Target, guanylate kinase from Eubacteriales: MENGKGLLVVVSGPAGSGKGTVNKKLLETGDFVFSVSATTRAPRPGEVDGVNYHYIGREDFEARVGRGELLEHTVYCGNYYGTLRSETEAVLASNRNLLLEIEVEGAMNIKRRYPEAVLIMLLPPSYSVLEARLRGRGTETEEVILRRMARAREELEFLPNYDYVVYNRENGVDAAAEEIRAIVTAEKHSVRRDPDAKKRFFEN

Starting binder, a nanobody: EVQLVESGGGLVQAGGSLRLFCAASGFTLSNSIVAWLRQAPGKRREWVALIQIPTLIRYADSVKDRFTISRDNAKNTVSLQMNSLKPEDTAIYFCARRESRSGALWGQGTQVTVSS

Here is the predicted structure of the unmutated complex.
Amino acid sequence: MENGKGLLVVVSGPAGSGKGTVNKKLLETGDFVFSVSATTRAPRPGEVDGVNYHYIGREDFEARVGRGELLEHTVYCGNYYGTLRSETEAVLASNRNLLLEIEVEGAMNIKRRYPEAVLIMLLPPSYSVLEARLRGRGTETEEVILRRMARAREELEFLPNYDYVVYNRENGVDAAAEEIRAIVTAEKHSVRRDPDAKKRFFEN
Amino acid sequence: EVQLVESGGGLVQAGGSLRLFCAASGFTLSNSIVAWLRQAPGKRREWVALIQIPTLIRYADSVKDRFTISRDNAKNTVSLQMNSLKPEDTAIYFCARRESRSGALWGQGTQVTVSS
Repeated sequence: MENGKGLLVVVSGPAGSGKGTVNKKLLETGDFVFSVSATTRAPRPGEVDGVNYHYIGREDFEARVGRGELLEHTVYCGNYYGTLRSETEAVLASNRNLLLEIEVEGAMNIKRRYPEAVLIMLLPPSYSVLEARLRGRGTETEEVILRRMARAREELEFLPNYDYVVYNRENGVDAAAEEIRAIVTAEKHSVRRDPDAKKRFFEN
Repeated sequence: EVQLVESGGGLVQAGGSLRLFCAASGFTLSNSIVAWLRQAPGKRREWVALIQIPTLIRYADSVKDRFTISRDNAKNTVSLQMNSLKPEDTAIYFCARRESRSGALWGQGTQVTVSS
């Protein structure tokens, strides 16, 4: 592995895990770049092309799939979502890590196609803490809270397919972000990622 | 308080230049996706330029080769250098930073007026 190459990192987690806040902290370090997904959904008021998503037509999306221009794609609420290969390659070549914000199903597609991707599940300390965090928002109906809890159970079925778990403890956003950074640093030192290490050592 | 503040707007003669700045306070812009947009009177807001990293920069066709977007992480700013300005570049210019998959943080805008 080239010593100046970033890693493809997926951080998944249920609603209430603090994923957005942890990801924001990771971006502030400067070593992570956020992936902008392509979608066939129309932009909503306030959304910006290239900022929130790359908004493309359904036929264009399907053509890009056929040309191999997407690392992964999924269907969500009747619309396609996908990760652009060219954006991924540009980020990794710049010695920065690409942070993918995709659902667990998309993460499985990424890992299958790119076994070198690092999949991290971010969780609250327990299911009861997750429930307390969801209820503490104070703005959702019981129906919505139960639906989010049920989705969290579904997402946890994917946990055995993840590479790491990180817990976001109370007031622990900085610590969780540091643990994710430590994981990525350790992965970059993996011997399996640097097959030319011996060759480079003797190139004097 | 997190916010974006645009500056550098003003009145300029056709063919002239201006440099706009988008400054962040309360957060760090590093590697954030930042775009410049503009809105002329009576027209829809249109995208102008965006930057994520130096190798991921895009421009609208109407400003390509005249405008340059850049990032200064030490000053926590993104800037837009506008050269060879035309009267049709007259607009309020806004910067926006990605907040979430469906949300963006917007600045208040800065007026650019290009006289003929």

All structures and outcomes below were computed, and none was measured. Numbering is sequential along each chain and follows no antibody scheme.

In the starting model, the binder's CDR1 loop lay against target G30, F32 and V33, while CDR2 reached a helix bearing E87, A90 and V91. CDR3 met target F34, E101 and the loop from V51 to Y53. Framework residues L37 and W106 covered target V48.

## Variant 1: F27Y, T55I

With F27Y and T55I, the binder was predicted to bind the target far more readily. In CDR2, T55 had only grazed target A90, whereas I55 packed against it, plausibly because a nonpolar side chain suited that helix surface. Position 27 in CDR1 made no steady contact before or after. Binder L56 gained contact with target V91, and N31 lost its hydrogen bonds. Neither mutation was isolated, and both were carried forward in the incumbent, the best design so far.

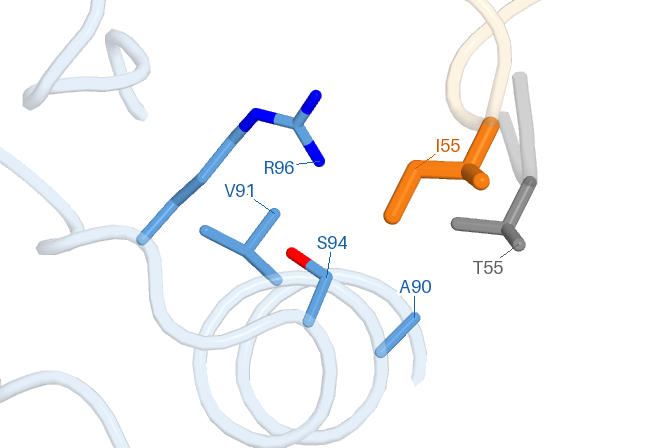
T55I beside target A90, V91, S94 and R96, with the old side chain gray, the new one orange and target residues blue. Dashes in these pictures mark polar contacts in a single prediction; the text goes by what most predictions agree on, which may be fewer bonds.

## Variant 2: Q52I, R98K

Relative to the incumbent, Q52I with R98K sharply lowered predicted affinity. Binder Q52 had hydrogen-bonded to the backbone of target F34, and R98 in CDR3 to that of target V51 and N52. An isoleucine side chain cannot form such bonds, but the variant could not be placed reliably, so the cause remained uncertain.

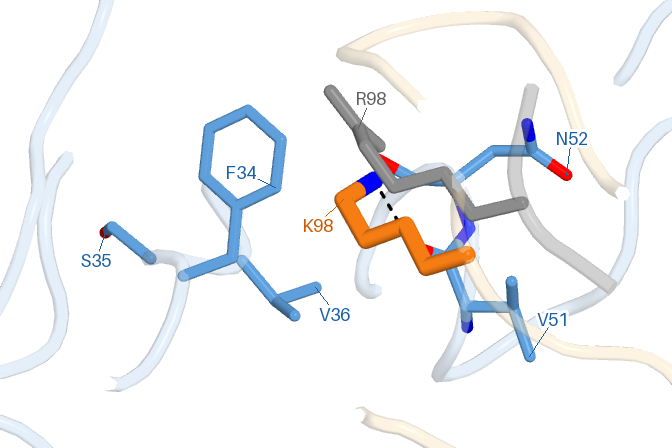
R98K with target F34, S35, V36, V51 and N52.

## Variant 3: R58Y, R98K, A104V

Together, R58Y, R98K and A104V destabilized the modelled complex. In CDR2, R58 had engaged target H54 and formed a salt bridge with E87, whereas Y58 offered only a hydrogen bond to E87. K98 preserved the arginine's contacts, and position 104 remained peripheral. Losing the charge pair may have mattered, although the pose also shifted.

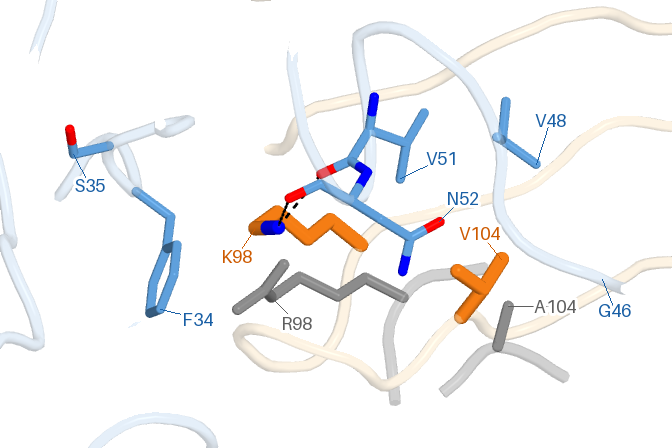
R98K and A104V with target F34, V48, V51 and N52.

## Variant 4: Q52M, G103Q

Q52M with G103Q was a large loss for predicted binding, and no dependable pose emerged. Methionine lacked the amide with which binder Q52 had bonded to the target F34 backbone. Glutamine added bulk where the backbone of G103, in CDR3, had met target N52. Either could have been responsible.

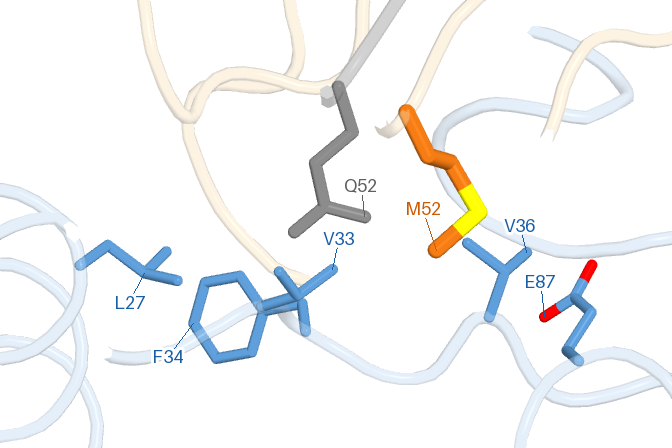
Q52M among target V33, F34, V36 and E87.

## Variant 5: N31D, R98K

When N31D and R98K were made, predicted binding fell steeply. Binder N31 had lain at the edge of target L27, E28 and G30, so aspartate may have been repelled by E28. The binding geometry was too uncertain to check this or to judge the part played by K98.

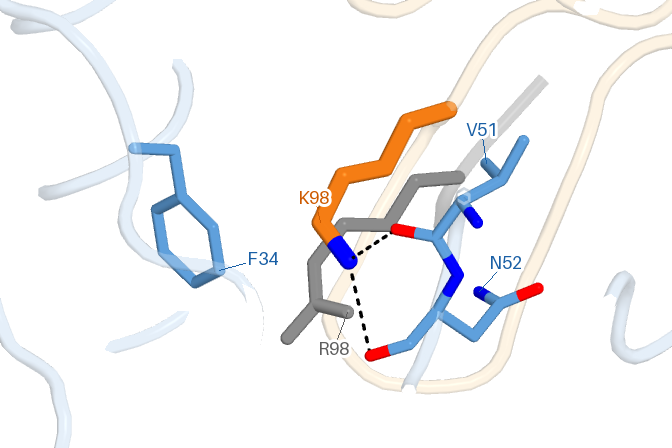
R98K near target F34, V51 and N52.

## Variant 6: R98K

R98K alone counted as a setback for predicted binding. Lysine still rested on target F34 and V51 and bonded to the V51 backbone, but the bond to N52 disappeared. Binder R101 also lost its packing against target Y53. Arginine's broader hydrogen-bonding group may have held this loop better in this background. The incumbent remained variant 1.

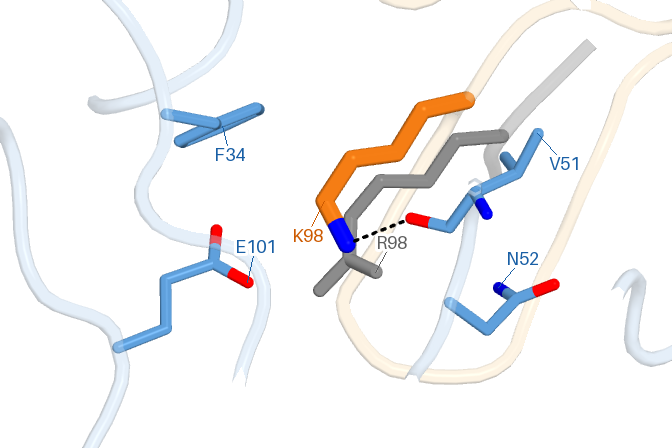
R98K with target F34, V51, N52 and E101.

## Variant 7: R58L, G103Q

Carrying R58L and G103Q, the binder was expected to bind far less readily. L58 merely brushed target H54, giving up the hydrogen bond to it and the salt bridge with E87. Q103 kept the backbone bond to target N52. As in variant 3, this suggested a preference for arginine at 58, though neither variant isolated that position.

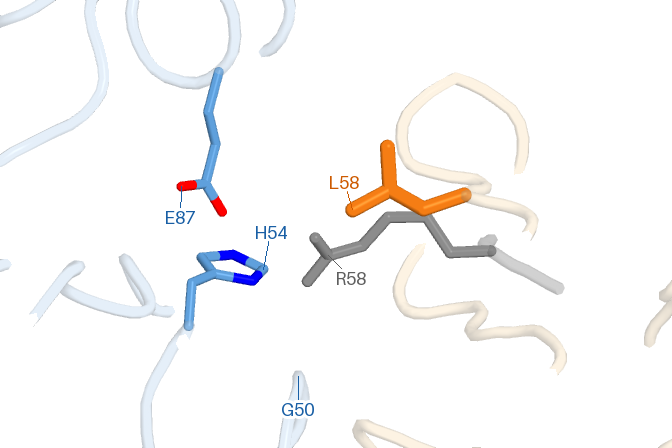
R58L beside target G50, H54 and E87.

## Variant 8: S30K, R98K, R101K

Against the incumbent, S30K, R98K and R101K raised predicted affinity. In CDR1, K30 reached target G30, where serine had made no lasting contact. In CDR3, K101 lost a backbone bond to target N52 but added packing against F34 and E101 to that against Y53, perhaps helped by its slimmer side chain. K98 bonded to the target backbone at V51 and N52.

The pose shifted, bringing binder Y27 onto target E28 and N31 onto target G30 and V33. Since R98K alone had been unfavorable, its companions probably compensated for it or altered its setting. All three mutations entered the incumbent.

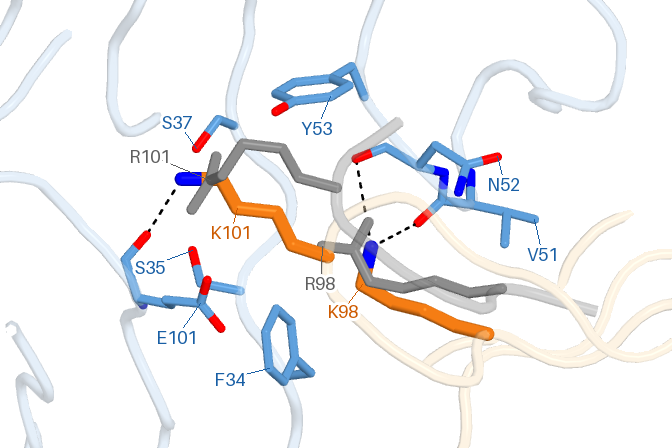
R101K and R98K with target F34, V51, N52, Y53 and E101.

## Variant 9: N31I, K98Y

N31I with K98Y strongly destabilized the modelled complex, leaving no credible pose. Binder N31 had hydrogen-bonded to target G30 and R96, and K98 to target V51 and N52. Isoleucine lacked a polar group, and a rigid tyrosine ring may have fitted poorly in place of lysine, but their effects could not be separated.

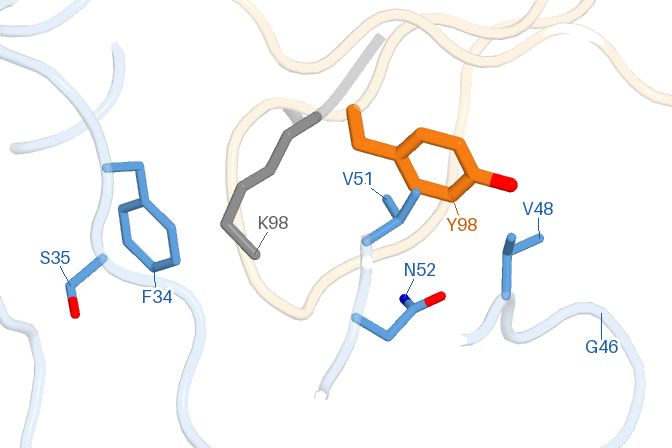
K98Y among target F34, V48, V51 and N52.

## Variant 10: I53L, L56P, G103E

The combination of I53L, L56P and G103E was a heavy loss for computed binding. In CDR2, I53 had packed against target V91 and R96, and L56 against E87 and A90, while G103 had only skimmed target N52. Proline may have distorted CDR2, but without a reliable pose no single mutation could be blamed.

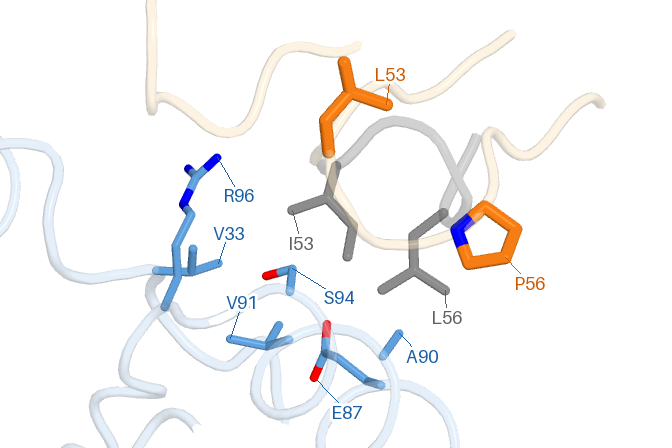
I53L and L56P facing target E87, A90, V91 and R96.

## Variant 11: I53M, L56T

With I53M and L56T in place, predicted binding dropped sharply, and again the binder found no well-defined position. Methionine was more flexible than isoleucine, and threonine smaller and more polar than leucine. The result suggested that the target surface around A90 and V91 favored closely fitting aliphatic side chains.

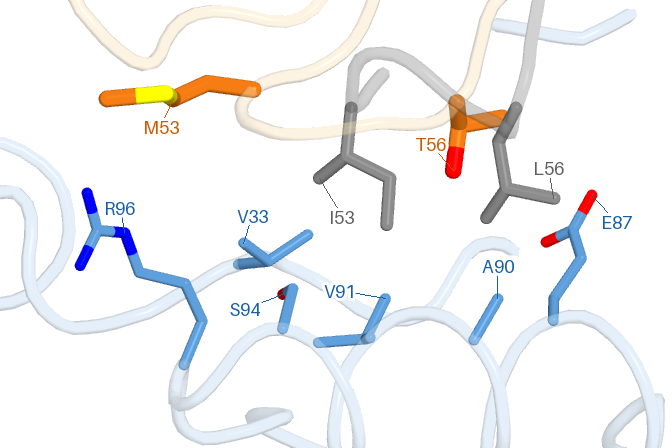
I53M and L56T with target V33, E87, A90, V91 and R96.

## Variant 12: S100T

S100T proved a major setback for predicted binding. In CDR3, S100 had made no persistent contact, whereas the backbones of T100, K101 and G103 now bonded to target N52. However, packing was lost between binder L56 and target A90, binder E99 and target K24, and binder K101 and target F34. The branched threonine may have rearranged the loop at a cost the new bonds did not repay.

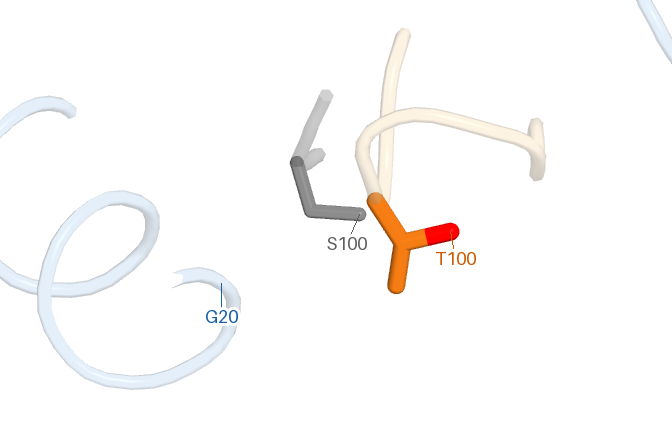
S100T with target G20.

## Variant 13: L56I, R97N

After L56I and R97N, the binder was predicted to engage the target much less readily. Where leucine had sat against target E87 and A90, I56 made only glancing contacts, suggesting that side-chain shape mattered here. Position 97 in CDR3 stayed at the fringe of target V51. CDR1 contacts also changed, with N31 losing target V33 and R96. Variant 8 remained the incumbent.

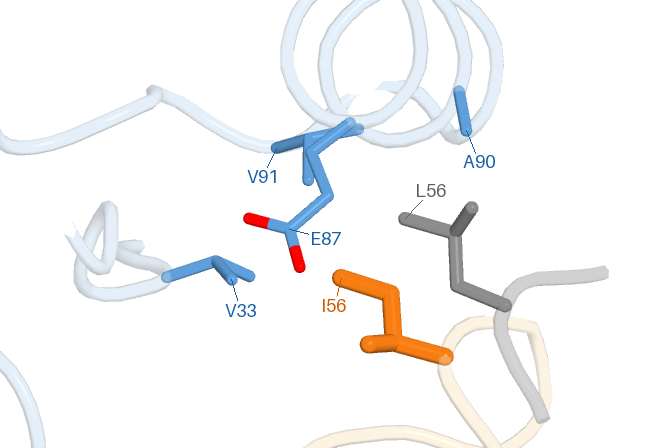
L56I near target V33, E87, A90 and V91.

## Variant 14: A104V

Compared with the incumbent, A104V raised predicted affinity, and it was retained. Like alanine, valine at this CDR3 position only grazed target V51 and N52, and binder E99 lost its packing against target K24. The contacts did not explain the gain.

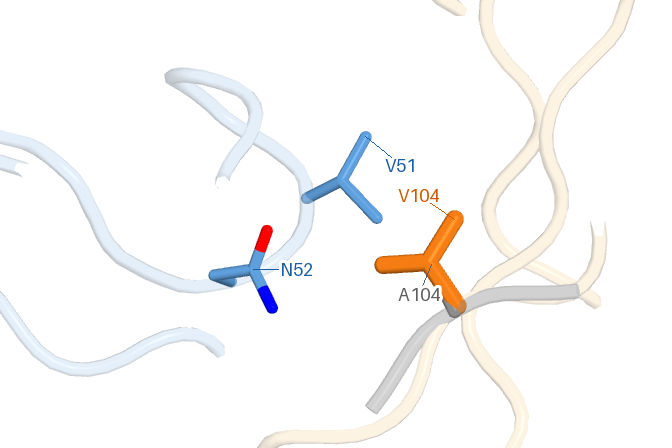
A104V beside target V51 and N52.

## Variant 15: T28E, I53Y

T28E with I53Y greatly destabilized the modelled complex, and no trustworthy pose was obtained. Binder T28 had lain near target E28, so glutamate may have introduced repulsion. Tyrosine may also have been too large for the place I53 occupied against target V91 and R96.

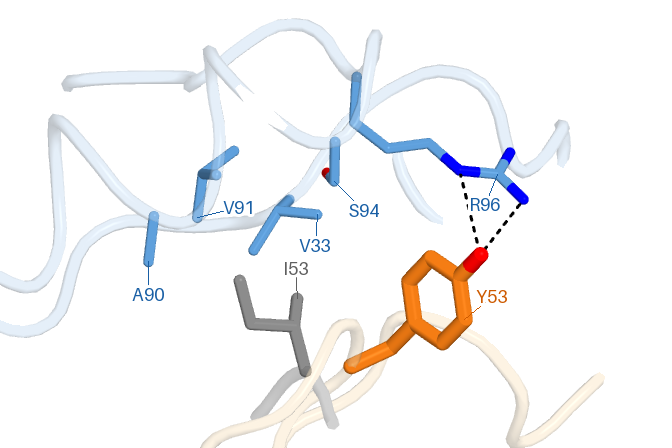
I53Y with target V33, A90, V91 and R96.

## Final design

The best design was variant 14, which carried F27Y, S30K, T55I, R98K, R101K and A104V. It was predicted to bind far better than the starting nanobody, with a confidently modelled interface.

Final sequence: EVQLVESGGGLVQAGGSLRLFCAASGYTLKNSIVAWLRQAPGKRREWVALIQIPILIRYADSVKDRFTISRDNAKNTVSLQMNSLKPEDTAIYFCARKESKSGVLWGQGTQVTVSS

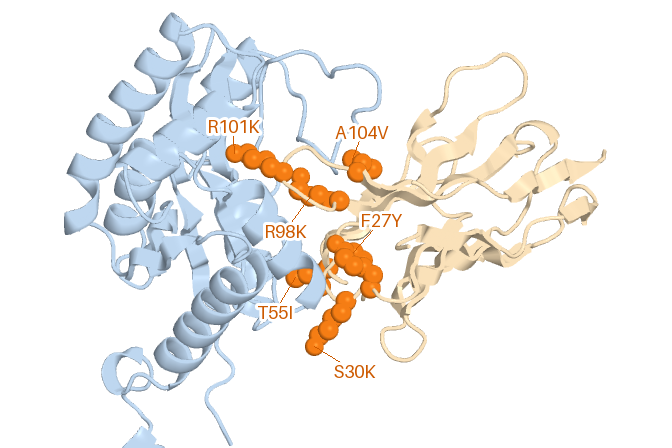
The final complex, with the target pale blue, the binder pale orange and side chains that differ from the start as orange spheres.

The predictions favored a binder that combined nonpolar packing with hydrogen bonds to exposed target backbone. In CDR2, aliphatic I53 and L56 fitted the target surface formed by E87, A90, V91 and R96. Beside them, the amide of Q52 and the positive charge of R58 were preferred, ending with target E87 and D49 as their respective partners. In CDR1, polar N31 bonded to target G30 and R96, supported by packing from Y27 and K30.

In CDR3, long cationic side chains at 98 and 101 lay against target F34 while bonding to nearby backbone, although lysine at 98 was favored only alongside S30K and R101K. Binder E99 paired with target K24, and hydrophobic I33, L37 and W106 covered target V51 and V48. Valine was preferred to alanine at binder position 104.

The predictions argued against threonine at binder position 100. They also disfavored replacing the amides at 31 and 52, removing the charge at 58, or reshaping the side chains at 53 and 56, though these cautions rested on variants with several mutations.